Target: perlucin-like isoform X1 from Mercenaria mercenaria (possibly a single domain of it).

Target sequence: MTVLRLAVVLLYFCYCVGQEQQCSRYHYEEQILAKVVKLEHRLELLEARNNIGGQTDNSLCPDTWIRFRGSCYLFPRGDVNFSAAEYFCVQHGSHLVHVESKSENNFLKNHMRDMKESNYWIGLTDTDVEGTWGWSGTGTYALFTDWSSHSPNNHGGNQHCVFMQFAHNFEWNDMSCDTKYRAICERNLLS

Starting minibinder: SDKEKIERATILMRQLYKTIEEYGRVARQFARSKSGREKAALEREMAELQARIHYLLQETDEALN

The predicted pose of the binder on its target:
Amino acid sequence: MTVLRLAVVLLYFCYCVGQEQQCSRYHYEEQILAKVVKLEHRLELLEARNNIGGQTDNSLCPDTWIRFRGSCYLFPRGDVNFSAAEYFCVQHGSHLVHVESKSENNFLKNHMRDMKESNYWIGLTDTDVEGTWGWSGTGTYALFTDWSSHSPNNHGGNQHCVFMQFAHNFEWNDMSCDTKYRAICERNLLS
Amino acid sequence: SDKEKIERATILMRQLYKTIEEYGRVARQFARSKSGREKAALEREMAELQARIHYLLQETDEALN
């Protein structure tokens, strides 16, 4: 499913003008995607064999942060608007979470199900180009998505930020960036 | 050992994802650019990022062997 989503997003570049050049880039990107998926799967198998990947070894994460694969995650309490959520994460050497795979998405959902009923900002916006969703801080488009049914809908024309919605099994929805939700911060493992 | 392989591959995969993201950012800048000089510079950057992606794919594959 994540692989299929990545292929669909990469094909987006192929429908543009100059088909032969875009088809060359499509073939290159398709080859890269296939290799990345194979490498990710091999790493997952090694991690599972060694009980790594969100299990017991949090020694590479700061206290109160939860490890999953190559990242540490923090779920701070308190509802804030999107900009304040971003700022909070930056002040902790991190960023609002970039949900880049189905396994990462499922890990987050499972953790949040064990917490109080809350909605959570993720680092996805379309503030640069309406309808083109990019990860904050990098400006790269989202390869993986988990939109709720009929989302994004940009209700009211002012919904440019994305949250994981408790009421819809933490599927993604767009919302006004001024709305107050909890943050999810992500950072690299401690070196 | 498996622990060393996991550590090395995790670092390389992180670098690989970051490089792919940067390639996408530069590609969007290229598509938006109206200056032939800027487009040429962005094309050179994309070629450099492609070379780095290829390198990281090979290194990650080797680390997991």
């Amino acid at each position: 499913m994540t692989v299929l989503r990545l292929a669909v997003v990469l094909l987006y570049f192929c429908y543009c003008v100059g088909q032969e050049q875009q088809c060359s880039r499509y073939h290159y990107e398709e080859q890269i995607l296939a290799k990345v998926v194979k490498l990710e799967h091999r790493l997952e198998l090694l991690e599972a064999r060694n009980n790594i990947g969100g299990q017991t070894d949090n020694s590479l994460c700061p206290d109160t942060w939860i490890r999953f694969r190559g990242s540490c995650y923090l779920f701070p309490r308190g509802d804030v608007n999107f900009s304040a959520a971003e700022y909070f994460c930056v002040q902790h050497g991190s960023h609002l979470v970039h949900v880049e795979s189905k396994s990462e998405n499922n890990f987050l959902k499972n953790h949040m199900r064990d917490m109080k009923e809350s909605n959570y900002w993720i680092g996805l916006t379309d503030t640069d180009v309406e309808g083109t969703w990019g990860w904050s801080g990098t400006g790269t488009y989202a390869l993986f998505t988990d939109w709720s049914s009929h989302s994004p809908n940009n209700h009211g024309g002012n919904q440019h930020c994305v949250f994981m919605q408790f009421a819809h099994n933490f599927e993604w929805n767009d919302m006004s960036c001024d709305t107050k939700y909890r943050a999810i911060c992500e950072r690299n493992l401690l070196s | 050992s498996d622990k060393e392989k996991i550590e090395r591959a995790t670092i390389l995969m992180r670098q690989l994802y970051k490089t792919i993201e940067e390639y996408g950012r530069v590609a969007r800048q290229f598509a938006r650019s109206k200056s032939g000089r800027e487009k040429a510079a962005l094309e050179r950057e994309m070629a450099e990022l492609q070379a780095r992606i290829h390198y990281l794919l090979q290194e990650t594959d080797e680390a997991l062997n």

All structures and binding outcomes here were computed predictions, and none was measured.

## Mutant 1: position 31

A31->D was predicted to strengthen binding over the starting design. The alanine, in the binder's first helix, had no steady partner, whereas the aspartate formed a salt bridge with target R25. The pose also shifted, so the charge pair may not have been the whole explanation. This mutant became the incumbent.

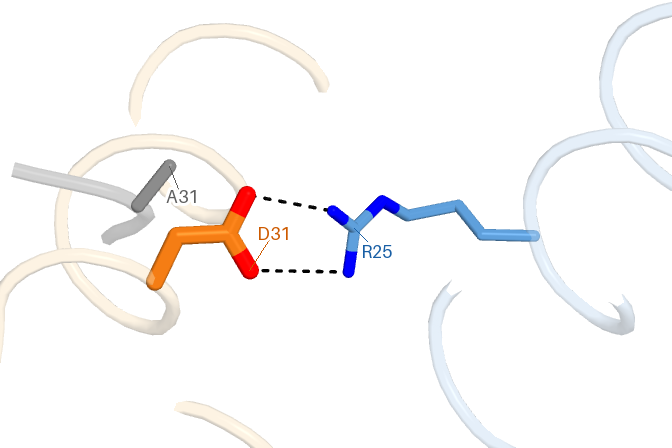
A31->D beside target R25, with the old side chain gray, the new one orange and target residues blue. The close-ups each come from a single predicted structure, whose polar contacts are dashed; only those that persist from model to model count as bonds in the text.

## Mutant 2: positions 21 and 24

With E21->G and G24->F, predicted affinity rose, and both were kept. G24 had only grazed target Y141, but the phenylalanine lay against target E29, L33, Y141 and L143, plausibly filling a largely hydrophobic patch. Position 21 gave up its packing against target T140 and shed a negative charge that had sat near target E100 in the starting design. Either mutation could have driven the gain.

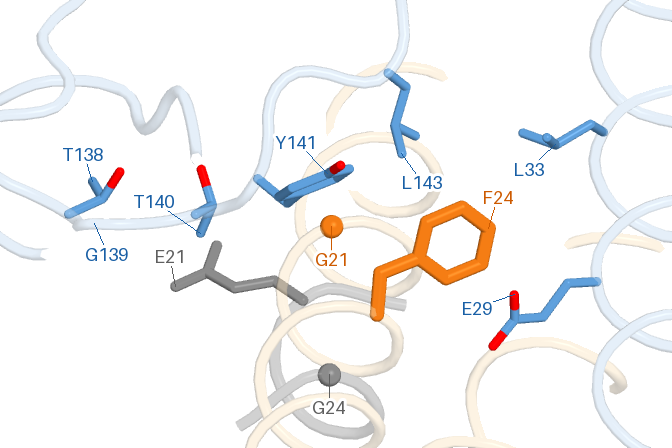
G24->F and E21->G with target E29, L33, T138 to Y141, and L143.

## Mutant 3: positions 16, 21 and 25

L16->F, G21->W and R25->Y made predicted binding much weaker, and the incumbent stayed. F16 added target I32 to the leucine's contact with V36, while Y25 found no steady partner. The glycine had skimmed target T140, Y141 and L143, but W21 rested on target R69 in a shifted pose. The tryptophan may have been too bulky for the original site, though it was not tested alone.

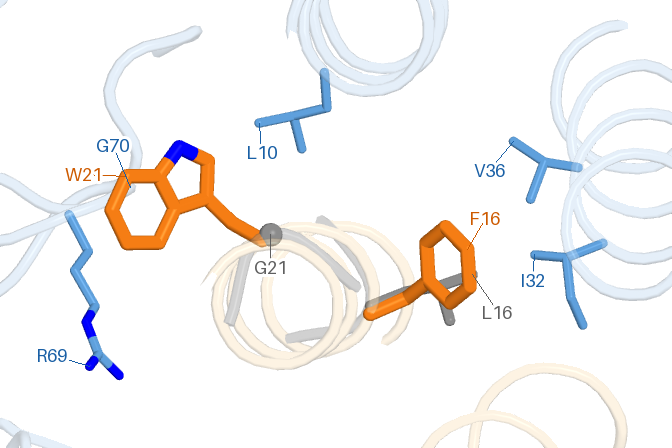
L16->F and G21->W with target L10, I32, V36, R69 and G70, the old binder laid onto the new pose.

## Mutant 4: positions 17 and 53

The pair Y17->F and I53->G was predicted to be harmful and was dropped. F17 still touched target V36, E100 and S101 but lacked the hydroxyl that had hydrogen-bonded to target E40. In the second helix, G53 lost the isoleucine's contact with target I32, and glycine also tends to destabilize helices. Either loss could have mattered.

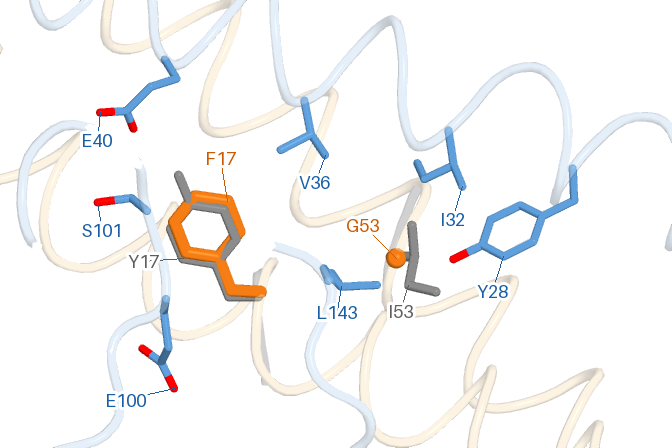
Y17->F and I53->G with target Y28, I32, V36, E40, E100, S101 and L143.

## Mutant 5: positions 5, 14 and 63

Predicted affinity rose with K5->A, R14->K and A63->V, and all three entered the incumbent. K14 retained the arginine's hydrogen bond to target S71 and salt bridges to target E100 and E186, but no longer leaned on N188. A5 only brushed target L46, where the lysine had nestled, and position 63 had no steady contact before or after. These contacts did not explain the gain.

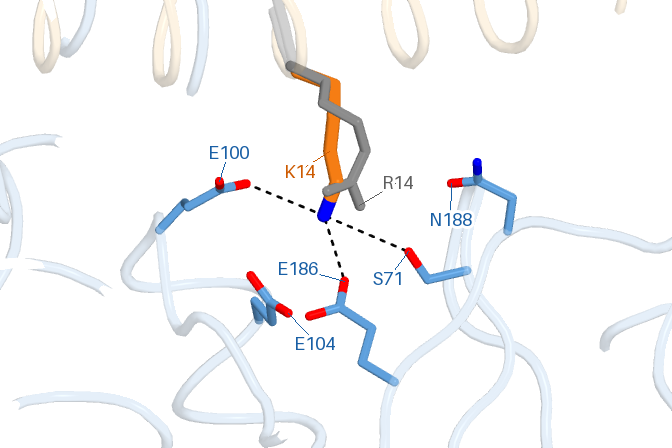
R14->K with target S71, E100, E104, E186 and N188.

## Mutant 6: position 50

Q50->M was predicted to weaken binding and was not kept. Methionine held the glutamine's contact with target Y28 and also reached I32. Elsewhere, however, binder Y23 and A27 came away from target R25, and Y23 also left Y28. That rearrangement may have outweighed the added hydrophobic contact.

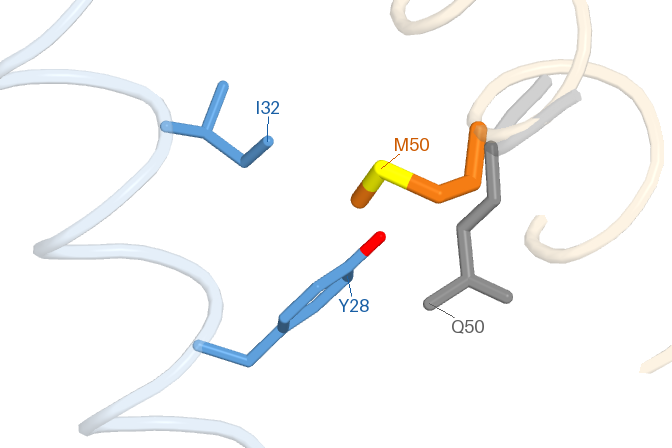
Q50->M with target Y28 and I32.

## Mutant 7: position 20

I20->V was predicted to be harmless, with no gain to displace the incumbent. Valine sat against target I32 and L143 as isoleucine had, so the smaller branched side chain apparently sufficed for this hydrophobic spot.

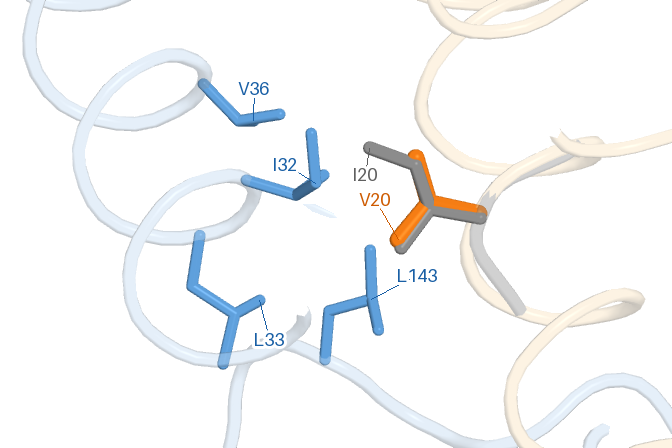
I20->V with target I32, L33, V36 and L143.

## Mutant 8: positions 2 and 61

D2->E with D61->E left predicted affinity about level, and the aspartates stayed. E2 preserved the salt bridge to target R49 and hydrogen bond to N50 but lost the packing against L46 and N50. E61 lost the salt bridge and backbone hydrogen bond to target R42, suggesting that these links near the binder's end contributed little.

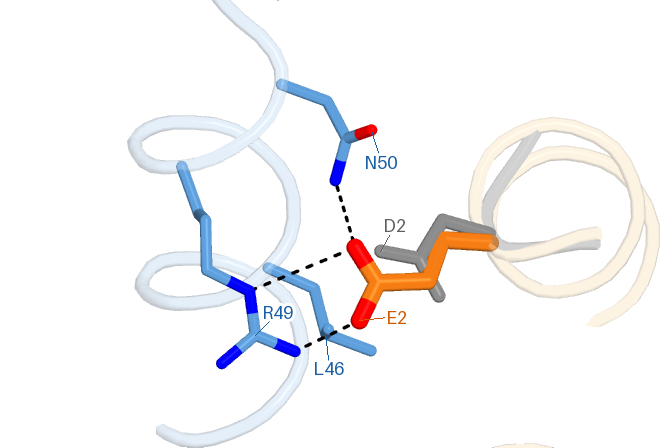
D2->E with target L46, R49 and N50.

## Mutant 9: positions 17 and 22

The mutant carrying Y17->H and E22->D was expected to be a much weaker binder and was discarded. Histidine still hydrogen-bonded to target E40 and touched E100, but lost the tyrosine's contacts with V36 and S101. Position 22 only grazed target T140 in either form, making the smaller ring at 17 the likelier, though unproven, cause.

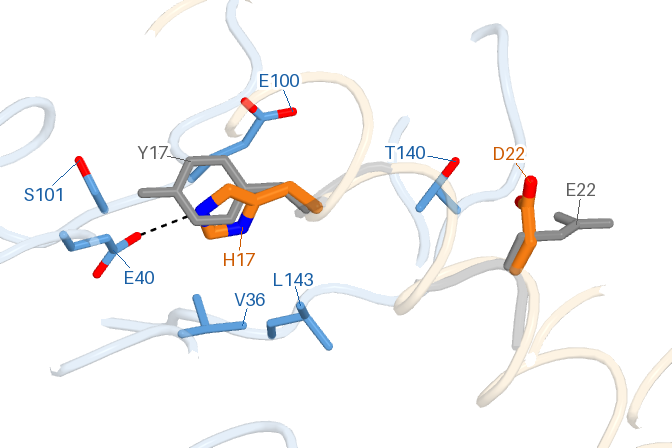
Y17->H and E22->D with target V36, E40, E100, S101, T140 and L143.

## Mutant 10: position 17

With Y17->R alone, predicted affinity fell sharply, so tyrosine remained. Arginine formed a salt bridge with target E40 and touched E100 but, like histidine, missed V36 and S101. Pairing with E40 was evidently not enough. Taken together, the variants suggested a need for both a broad ring and a polar tip.

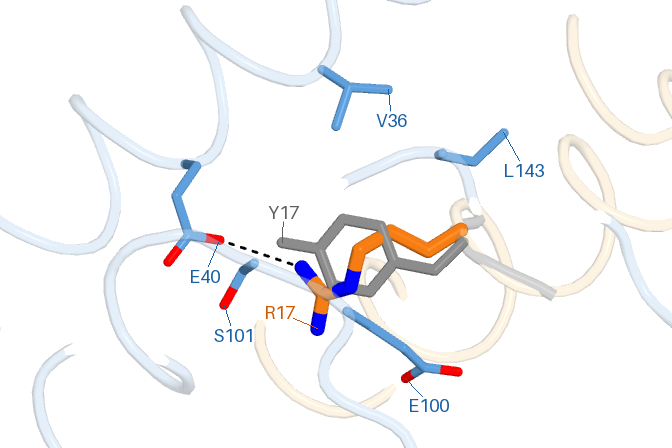
Y17->R with target V36, E40, E100, S101 and L143.

## Mutant 11: position 50

Q50->R made little difference to predicted binding and was not adopted. Arginine lay along target Y28 as glutamine had, and binder H54 gained a hydrogen bond to that tyrosine. Given the methionine result, a long side chain with a polar end seemed to suit this site.

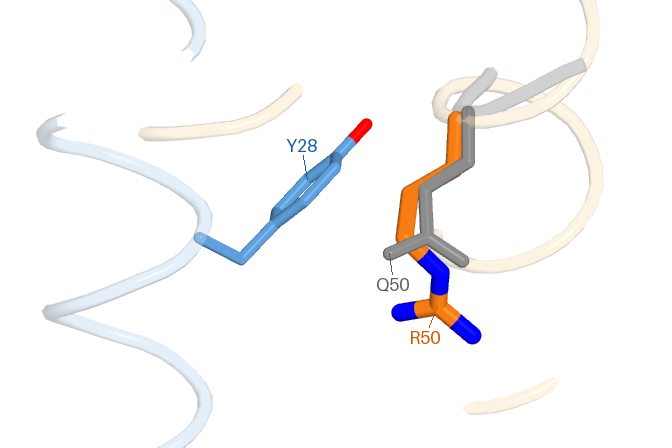
Q50->R with target Y28.

## Mutant 12: position 43

Predicted affinity held steady with E43->D, and the incumbent stood. Both acids made only glancing contact with target Q21, so side-chain length probably mattered little here. New contacts from binder F30 to target Q21 and binder D31 to target Q22 brought no evident benefit.

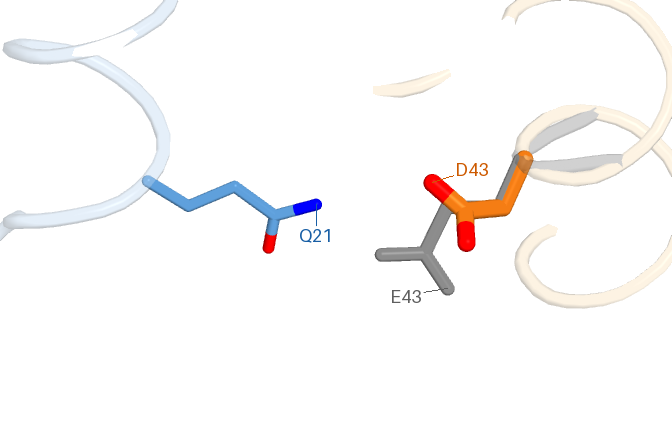
E43->D with target Q21.

## Mutant 13: positions 16, 30 and 50

Together, L16->M, F30->L and Q50->L gave weaker predicted binding, and none was retained. M16 settled against target V36, where the leucine had been only brushing L39. Position 30 stayed in faint contact with target R25, and L50 still met target Y28. As with Q50->M, binder Y23 lost its packing against target R25 and Y28, and binder A27 left R25. This hinted at the nonpolar residue at 50 without isolating it.

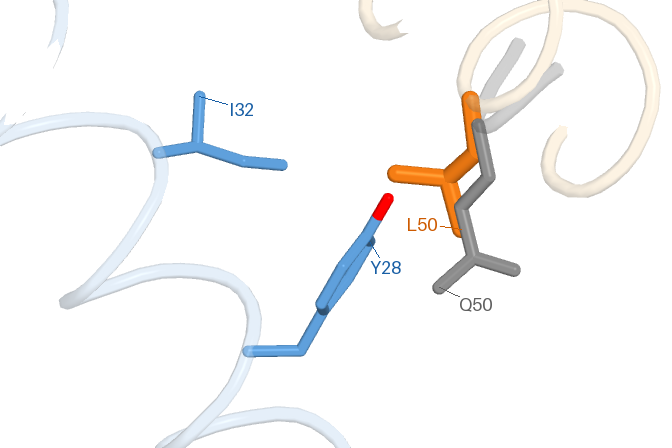
Q50->L with target Y28 and I32.

## Mutant 14: position 10

T10->S was predicted to be helpful and joined the incumbent. Serine rested against target R69 as threonine had, but the surroundings changed. Binder E7 gained a salt bridge with target R67, while binder K14 gained one with target E104 and drew against E100. Removing the methyl group may have let the first helix settle closer to these charges.

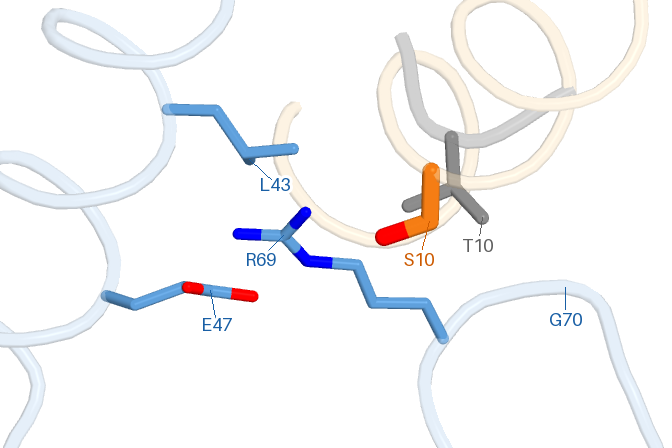
T10->S with target L43, E47, R69 and G70.

## Mutant 15: positions 10 and 27

Predicted binding was weaker with S10->A and A27->Y, so both were left out. A10 kept the contact with target R69, and Y27 stayed against target R25 while adding a hydrogen bond to Q22. Nearby, binder F24 lost target L33, binder Y23 lost target R25, and binder R28 lost its salt bridge to target E29. The large ring may have crowded its neighbors, but a cost from the missing serine hydroxyl could not be excluded.

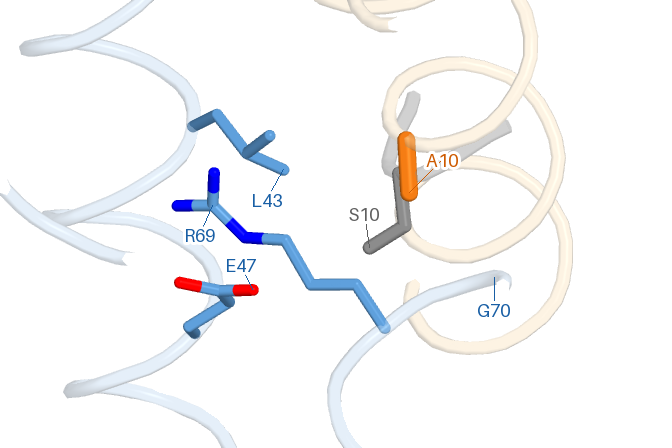
S10->A with target L43, E47, R69 and G70.

## Mutant 16: position 31

D31->N was predicted to be roughly neutral, and the incumbent kept its aspartate. Asparagine traded the salt bridge with target R25 for contact with target Q22. Despite the earlier gain over alanine, the charge therefore appeared dispensable by this stage, and a small polar residue seemed enough.

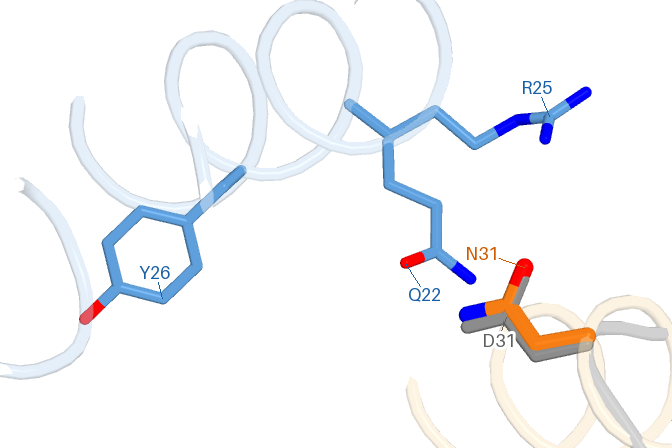
D31->N with target Q22, R25 and Y26.

## Mutant 17: position 13

M13->F had no clear effect on predicted affinity and was not carried forward. The ring kept methionine's contacts with target L39 and E40 and added L43. Binder Y17 meanwhile slipped off target V36 and onto E40, perhaps offsetting the extra hydrophobic contact.

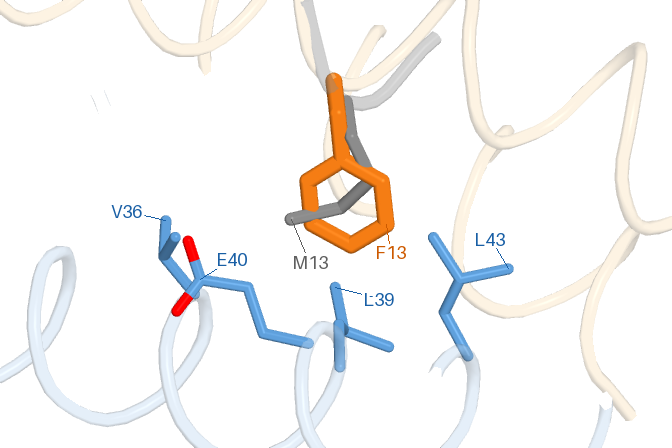
M13->F with target V36, L39, E40 and L43.

## Mutant 18: position 30

Predicted binding was essentially unchanged by F30->Y, so phenylalanine stayed. Both rings lay against target Q21, and tyrosine added a hydrogen bond to it. At this end of the interface, the bond may merely have replaced one with water.

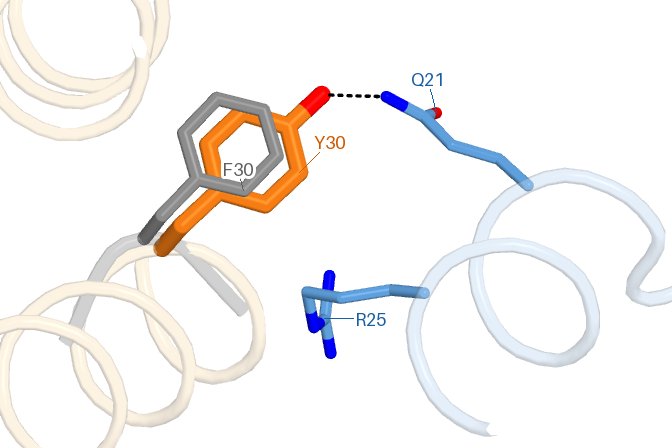
F30->Y with target Q21 and R25.

## Final design and target preferences

The best design was mutant 14, carrying K5->A, T10->S, R14->K, E21->G, G24->F, A31->D and A63->V. It had a confidently modelled interface and was expected to be a far stronger binder than the starting design.

Final sequence: SDKEAIERASILMKQLYKTIGEYFRVARQFDRSKSGREKAALEREMAELQARIHYLLQETDEVLN

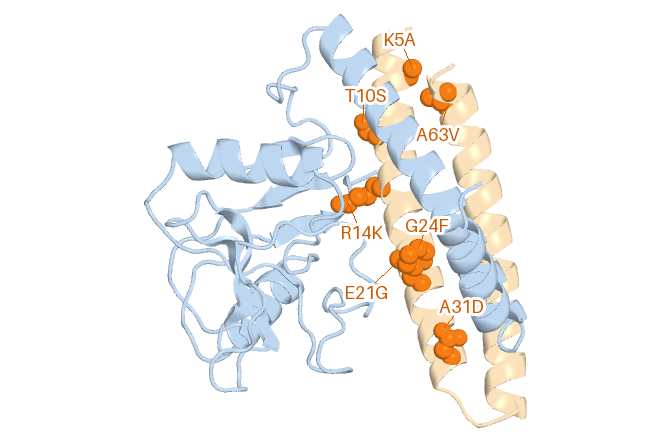
The whole final complex, with the target pale blue, the binder pale orange and side chains that differ from the start as orange spheres.

The predictions favored a binder that covered the hydrophobic face of the target's long helix, from I32 to L46, using binder I6, M13, L16, I20, I53 and L64. Binder F24 bridged that helix and the target's Y141 and L143, while neighboring G21 made a backbone hydrogen bond with Y141. The clearest preference was for tyrosine at binder position 17, reaching target V36, E40, E100 and S101.

Around this core, the models favored serine at binder position 10 beside target R69, and a positive side chain at 14 facing target E100, E104 and E186. A small polar residue suited position 31, and glutamine or arginine suited 50 against target Y28. Binder positions 2, 13, 20, 30, 43 and 61 tolerated conservative changes.

The predictions argued against replacing binder Y17 or making position 50 nonpolar. Bulky residues at 21 or 27 and glycine at 53 also looked unfavorable, although each was tested only alongside other mutations.